Mutating a minibinder against a CoA-binding domain-containing protein

The target is a CoA-binding domain-containing protein: MERDSCTDDDIRKIYTLKNIAVVGMSKNPDKAAHYVPRYLIDNGFNVIPVNPTATEILGRKCYPTLLDVPDTVDIVDVFRPSDQVLQVIEESVKIKPKVIWLQEGIHNLEAEDVARKAGIPIVVFNRCMLAEHQRLF

The starting minibinder is: MSELARLLRRLVGLAERSGDPEALRLARRLVRNPPRPTPARVREVKRRLLRSGRVSIHDIYAVLYAVIDAIEEARAAQ

A model of the two together, with the target as the first chain:
């Protein structure tokens, strides 16, 4: 699976942003969709869970959709299968984040193109926010 | 077998895969529980697993967070 063309400096700059909406965040501690956002919380990021099946995750209010999030969102971090990413991207462009980050194993060229055409400055794919942070910091 | 003991045995398995004999010694000591496991001792095993480069970062964090929570939960129940 291909990765984006972001340089290490591009990735480092992303971690200067604080408000991360995590789409598909999980209550299950064995899943990356749980321990990756937990890592981000522990490292000082403001994690906002988005999952229609939960009301709270890791002590944080969980919203059914991105459009329900009242906070400013800098980064949309996506833990949805590649065939569901287009819907997530279509919601994301409405809230105009600076970054859309598709986690490991997630890549959708159509959805990524929609994001870029809507003016989203940075699209990251097939990378883990935990792994990249451990590597660079 | 208690949940903590089961999780600590998973940590031993990761230490075996790391090829670091000190990580393995420390992890095995946590399973035997003298002295009692603490988050600090578990974090030392984590640092060695990360430095080894032979164990997936996903396996490390999934197990490690579960172990720390089980230790803290056991302490709160006393």
């Amino acid at each position: 699976m291909e990765r984006d063309s972001c340089t290490d400096d591009d990735i480092r700059k992303i971690y200067t942003l604080k408000n991360i909406a995590v789409v598909g965040m999980s209550k299950n501690p064995d899943k990356a969709a749980h321990y990756v956002p937990r890592y981000l919380i522990d490292n000082g990021f403001n994690v906002i869970p988005v999952n229609p099946t939960a009301t709270e995750i890791l002590g944080r209010k969980c919203y059914p959709t991105l459009l329900d999030v009242p906070d400013t969102v800098d980064i949309v971090d996506v833990f949805r299968p590649s065939d569901q990413v287009l819907q997530v991207i279509e919601e994301s462009v409405k809230i105009k984040p600076k970054v859309i980050w598709l986690q490991e194993g997630i890549h959708n060229l159509e959805a990524e193109d929609v994001a870029r055409k809507a003016g989203i400055p940075i699209v990251v794919f097939n990378r883990c926010m935990l792994a990249e942070h451990q590597r660079l910091f | 077998m208690s949940e903590l003991a089961r999780l600590l045995r998973r940590l031993v398995g990761l230490a075996e895969r790391s090829g670091d004999p000190e990580a393995l010694r420390l992890a095995r000591r946590l399973v035997r529980n003298p002295p009692r496991p603490t988050p600090a001792r578990v974090r030392e095993v984590k640092r060695r697993l990360l430095r080894s480069g032979r164990v997936s970062i996903h396996d490390i964090y999934a197990v490690l967070y579960a172990v720390i929570d089980a230790i803290e939960e056991a302490r709160a129940a006393q």

All structures and effects on binding described here are computed predictions, not laboratory measurements.

The first design is Arg10Lys/Ile57Val/His58Tyr. In the starting binder, our baseline, Arg10 forms a salt bridge with target Asp30, and Ile57 rests against target Leu130, Ala131 and Gln134. His58 hydrogen-bonds to target Tyr35 and Glu104. Incorporating these mutations is predicted to reduce affinity, so the baseline stays. Lys10 loses the bridge, Val57 loses Gln134, and Tyr58 keeps the hydrogen bond to Glu104 but not to Tyr35. Any of these could contribute.

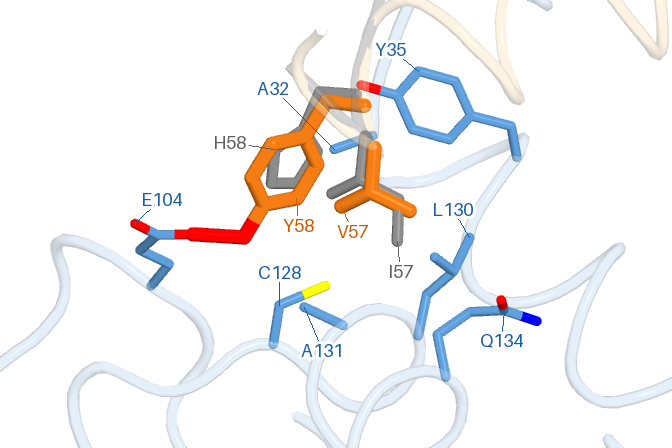
His58Tyr and Ile57Val near target Tyr35, Glu104 and Leu130, with old side chains gray, new ones orange and target residues blue. The close-ups each come from a single predicted structure, whose polar contacts are dashed; a bond that most other predictions lack is treated as absent in the text.

Leu8Arg/Arg17Glu/Ser52Thr changes residues in binder helices 1 and 3 that have no lasting target contact. The predicted verdict is a large loss, with no reliable binding mode. The contacts don't explain it, though replacing leucine with a charged residue might disturb the binder's fold.

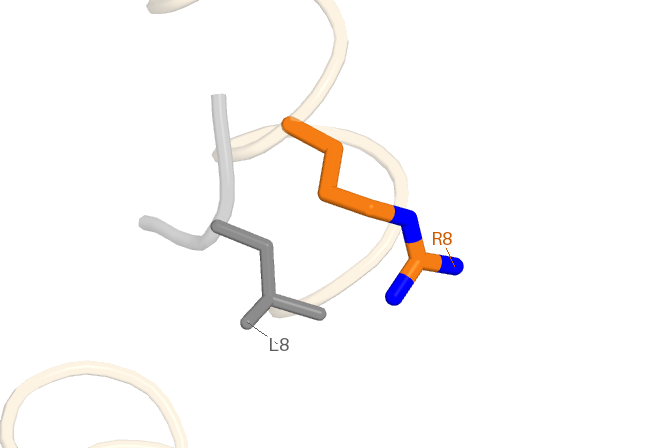
Leu8Arg overlaid on the baseline pose, with no target residue close enough to draw.

Tyr61Met/Tyr65Arg/Asp69Glu alters binder helix 4. Tyr61 touches target Tyr39, Leu130 and Gln134. Tyr65 lies against target Tyr35, Arg38 and Tyr39 and hydrogen-bonds to Asp42, while binder Asp69 pairs with target Arg38. When introduced together, the mutations severely impair modelled binding, leaving the binder's placement uncertain. Lost aromatic packing is a likely cause, and Arg65 may also repel target Arg38.

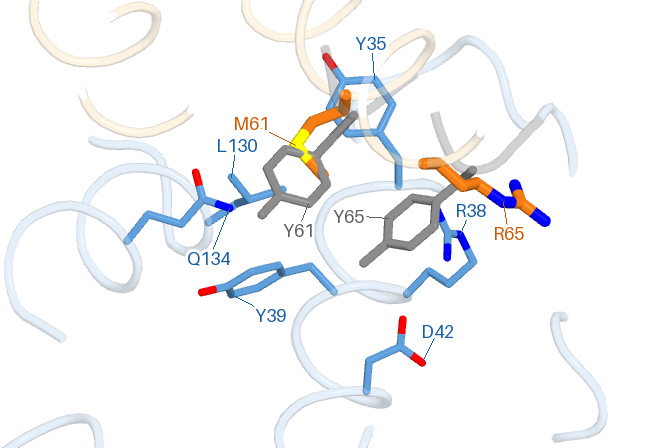
Tyr61Met and Tyr65Arg beside target Tyr35, Arg38, Tyr39 and Leu130.

His58Asn/Tyr61Trp/Tyr65Glu replaces the same tyrosines, plus the histidine that bonds to target Tyr35 and Glu104. The computed effect is strongly unfavorable, and no convincing complex forms. An aromatic ring at binder position 61 is apparently insufficient when those at 58 and 65 are gone.

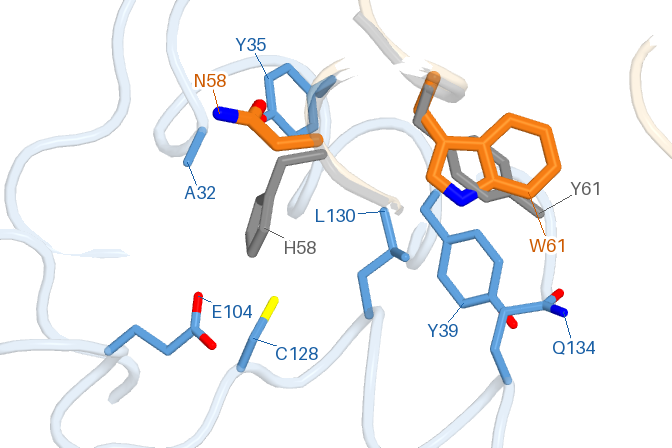
His58Asn and Tyr61Trp overlaid on the baseline pose, near target Tyr35, Glu104 and Leu130.

Tyr65His changes only the tyrosine that reaches target Asp42. Incorporating it is expected to cut affinity sharply, and the binder no longer docks reliably. Here position 65 alone is responsible. Histidine is aromatic but shorter, so it probably cannot both cover target Tyr35 and reach the carboxylate as tyrosine's hydroxyl does.

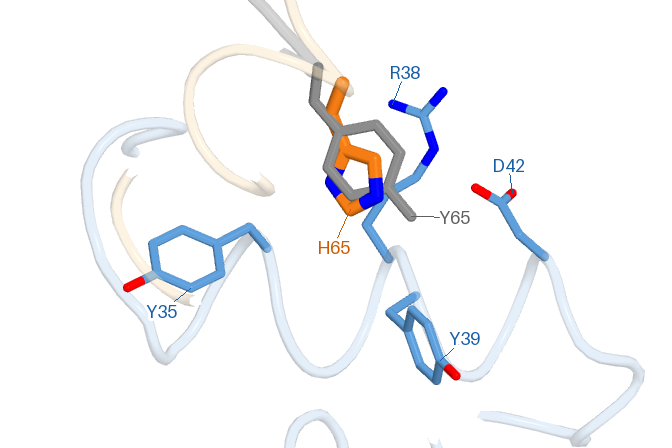
Tyr65His among target Tyr35, Arg38, Tyr39 and Asp42.

Ala62Pro changes a small helix 4 residue that sits against target Tyr35. The predicted verdict is a gain, making this the new baseline. Pro62 keeps that contact, and binder Tyr65 gains a hydrogen bond to the backbone of target Tyr39, although Arg10 lets go of target Asp30 and Ile57 of target Gln134. Proline usually strains a helix, but here it may seat Tyr65 better.

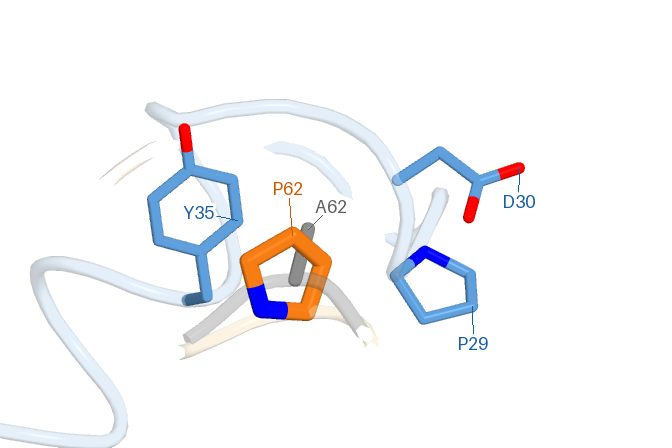
Ala62Pro near target Pro29, Asp30 and Tyr35.

Ile57Leu/Tyr61Val/Pro62Val changes residues that together cover target Leu130, Ala131, Tyr39 and Tyr35. When introduced into the new baseline, they greatly weaken predicted binding, with no dependable pose. All the replacements are hydrophobic, which suggests that shape and reach matter too.

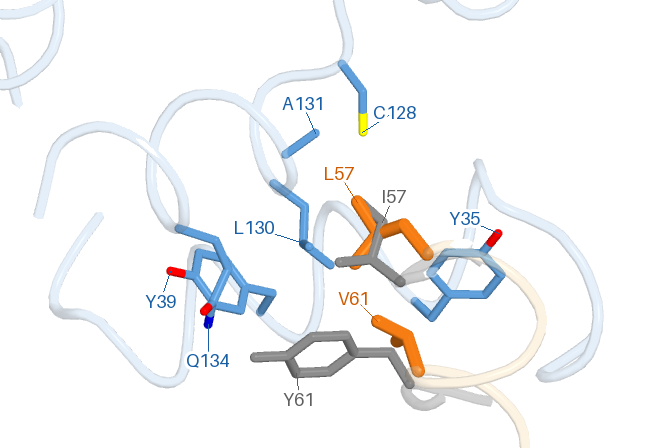
Tyr61Val and Ile57Leu beside target Tyr39, Leu130 and Ala131.

His58Tyr/Tyr61Ser/Ile68Ala replaces the hydrogen-bond partners of target Glu104 and Gln134, plus an isoleucine that grazes target Arg38. The modelled effect is very unfavorable, and the interface is unresolved. Serine probably leaves the tyrosine's space empty, though its share of the loss isn't isolated.

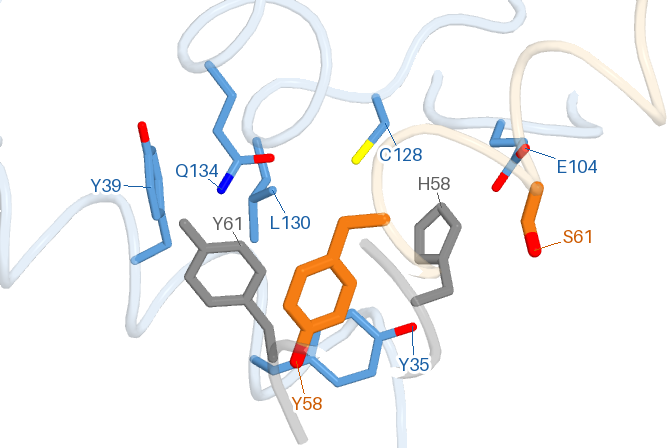
His58Tyr and Tyr61Ser near target Tyr35, Glu104 and Gln134.

In Leu50Ile/Tyr65His/Asp69Glu, the original leucine brushes target Gln134, the tyrosine bonds to target Tyr39 and Asp42, and the aspartate pairs with target Arg38. Incorporating the set lowers predicted affinity. His65 still lies against target Tyr35 and Arg38 but loses the hydrogen bonds. Ile50 stays marginal, and Glu69 only skims Arg38, suggesting that the salt bridge depends on geometry as well as charge.

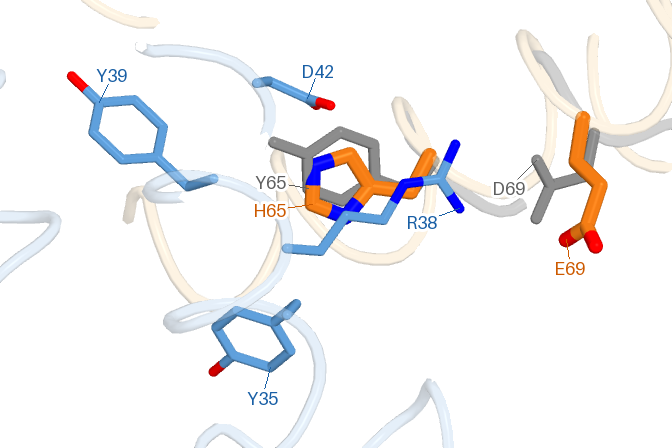
Tyr65His and Asp69Glu beside target Tyr35, Arg38 and Asp42.

Pro39Val/Glu44Arg/Lys46Gln alters binder helix 3 at positions with no persistent target contact. The computed verdict is a gain, and all three join Pro62 in the baseline. The new residues don't engage the target either, so any benefit is presumably indirect, perhaps through the binder's fold.

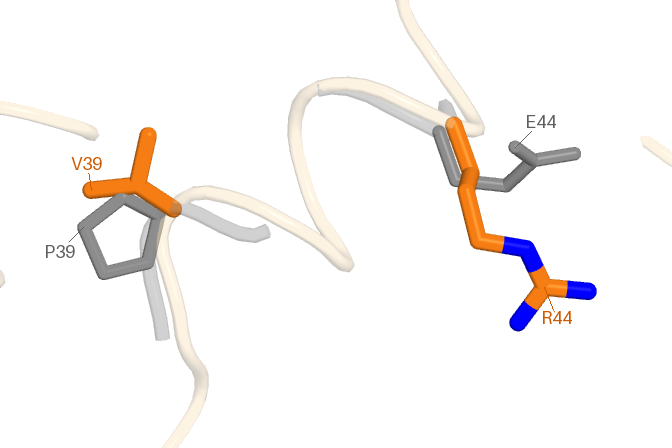
Pro39Val and Glu44Arg, with no target residue within drawing range.

His58Tyr/Tyr61Phe/Tyr65Gly replaces the binder rings that now surround target Tyr35. When introduced, these mutations badly impair predicted binding, and no trustworthy pose emerges. Glycine is a plausible culprit, since it removes the side chain and tends to destabilize helices.

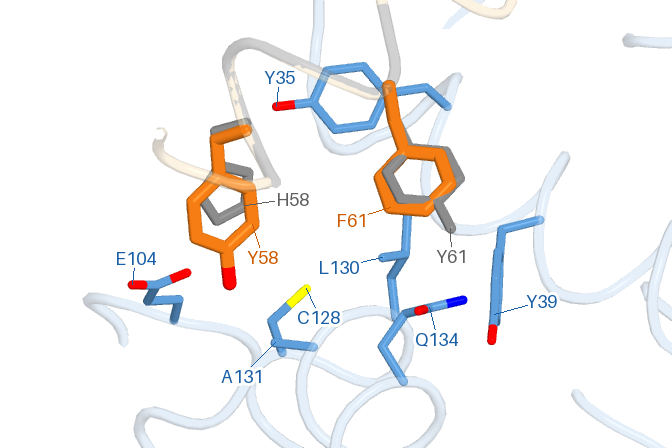
His58Tyr and Tyr61Phe overlaid on the baseline pose, near target Tyr35, Glu104 and Leu130.

Ser2Asp/Tyr61Phe/Tyr65His changes a loop serine outside the interface and the tyrosines that bond to target Gln134, Tyr39 and Asp42. The expected effect on binding is unfavorable. Asp2 makes no stable contact. Phe61 and His65 still pack against the target but lose their hydrogen bonds, which suggests the tyrosine hydroxyls matter.

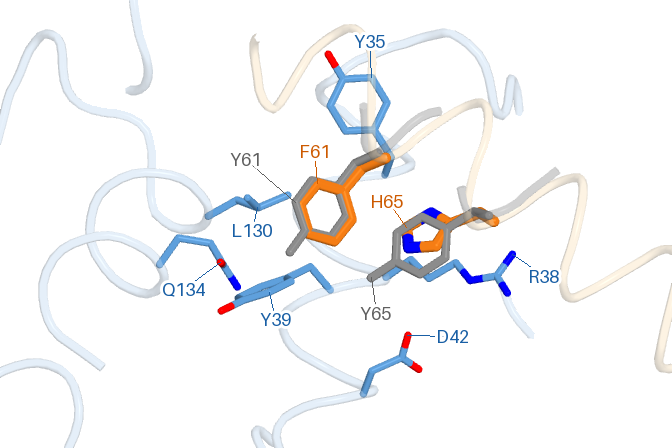
Tyr61Phe and Tyr65His among target Tyr39, Asp42 and Gln134.

His58Gly/Tyr65His/Ile68Met changes the partners of target Glu104 and Asp42, along with a light contact to target Arg38. Incorporating it is predicted to reduce affinity greatly. Gly58 hardly reaches target Tyr35, His65 packs without hydrogen bonds, and Met68 has no consistent contact. Losing polar anchors on both sides of target Tyr35 may explain the size of the drop.

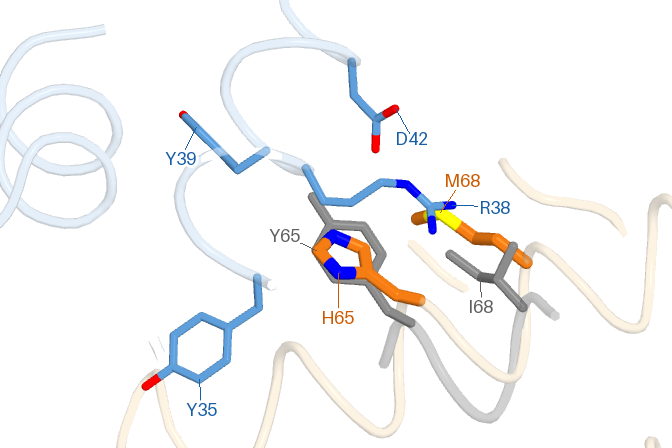
Tyr65His and Ile68Met near target Tyr35, Arg38 and Asp42.

Leu50Tyr/Ile57Glu/Tyr61Lys changes the leucine beside target Gln134 and the residues covering target Leu130 and Ala131. The modelled verdict is a heavy loss, without a credible docking position. Burying charges against that nonpolar patch is probably costly.

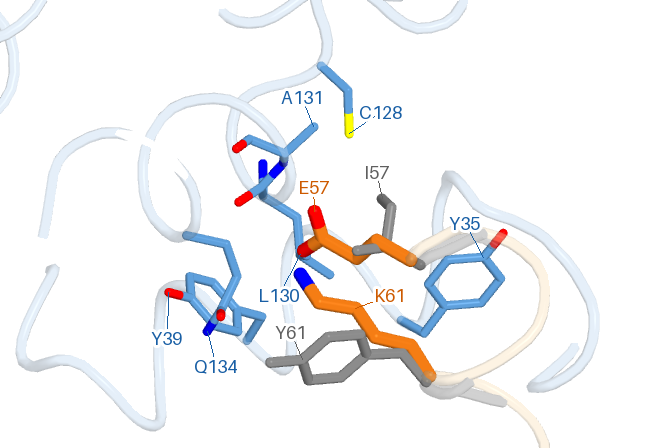
Tyr61Lys and Ile57Glu overlaid on the baseline pose, beside target Leu130, Ala131 and Gln134.

Leu50Ile/Tyr61Thr/Pro62Met revisits that leucine and the tyrosine and proline resting on target Tyr35. When introduced, the set strongly impairs computed binding. Ile50 now packs against target Gln134 and Met62 reaches target Asp30, but Thr61 loses target Tyr39 and the hydrogen bond to Gln134. The added contacts seem unable to replace what Tyr61 supplies.

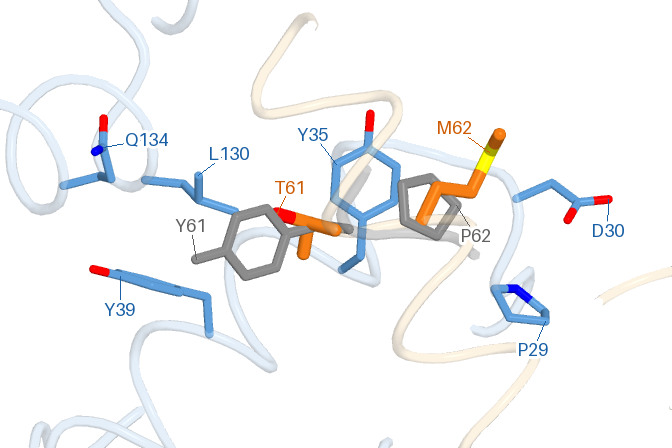
Tyr61Thr and Pro62Met near target Asp30, Tyr35, Tyr39 and Gln134.

Ile57Asp/His58Thr/Tyr65Ile replaces residues contacting target Leu130, Glu104 and Asp42, respectively. The predicted effect is highly unfavorable, and the binder cannot be placed with confidence. Aspartate likely suits the nonpolar patch poorly, and isoleucine's side chain cannot hydrogen-bond.

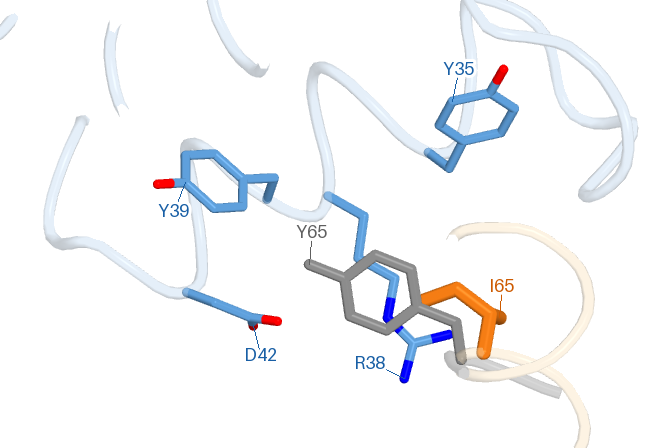
Tyr65Ile overlaid on the baseline pose, among target Tyr35, Arg38, Tyr39 and Asp42.

Gly13Ala/Pro37Ala/Arg47Lys changes binder helix 1, a loop and helix 3, all at positions without sustained target contact. Incorporating it is expected to boost affinity, and it becomes the baseline. The new residues also stay off the target, so contacts offer no explanation. Alanine may stabilize helix 1 better than glycine, but no mutation is tested alone.

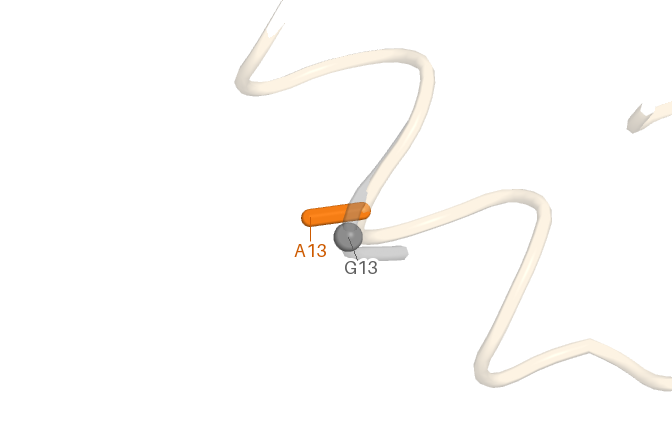
Gly13Ala, with no target residue near enough to show.

The best design carries Gly13Ala/Pro37Ala/Pro39Val/Glu44Arg/Lys46Gln/Arg47Lys/Ala62Pro. It is predicted to bind far better than the start, with a confidently modelled interface.

Its sequence is: MSELARLLRRLVALAERSGDPEALRLARRLVRNPPRATVARVRRVQKRLLRSGRVSIHDIYPVLYAVIDAIEEARAAQ

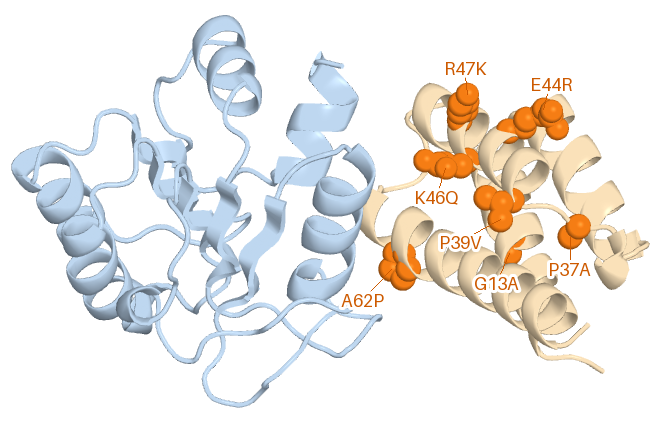
The whole final complex, with the target pale blue, the binder pale orange and side chains that differ from the start as orange spheres.

Against this target, the predictions favor an interface carried by binder helix 4. Tyrosine at 65 has the most direct support, with its ring against target Tyr35 and Arg38 and hydrogen bonds to target Asp42 and the Tyr39 backbone. Proline beats alanine at 62, next to target Tyr35. Combined mutations also point to tyrosine at 61, covering target Tyr35, Tyr39 and Leu130 while bonding to Gln134, and histidine at 58, bonding to target Tyr35 and Glu104. The best design keeps hydrophobic Ile57 on target Leu130 and Ala131, Leu50 on target Gln134, and the short, acidic Asp69 opposite target Arg38.

The predictions disfavor designs that shrink those rings, remove their hydrogen-bonding groups or put charges at binder positions 57, 61 or 65. They favor keeping that face intact and looking for further gains in the scaffold behind it.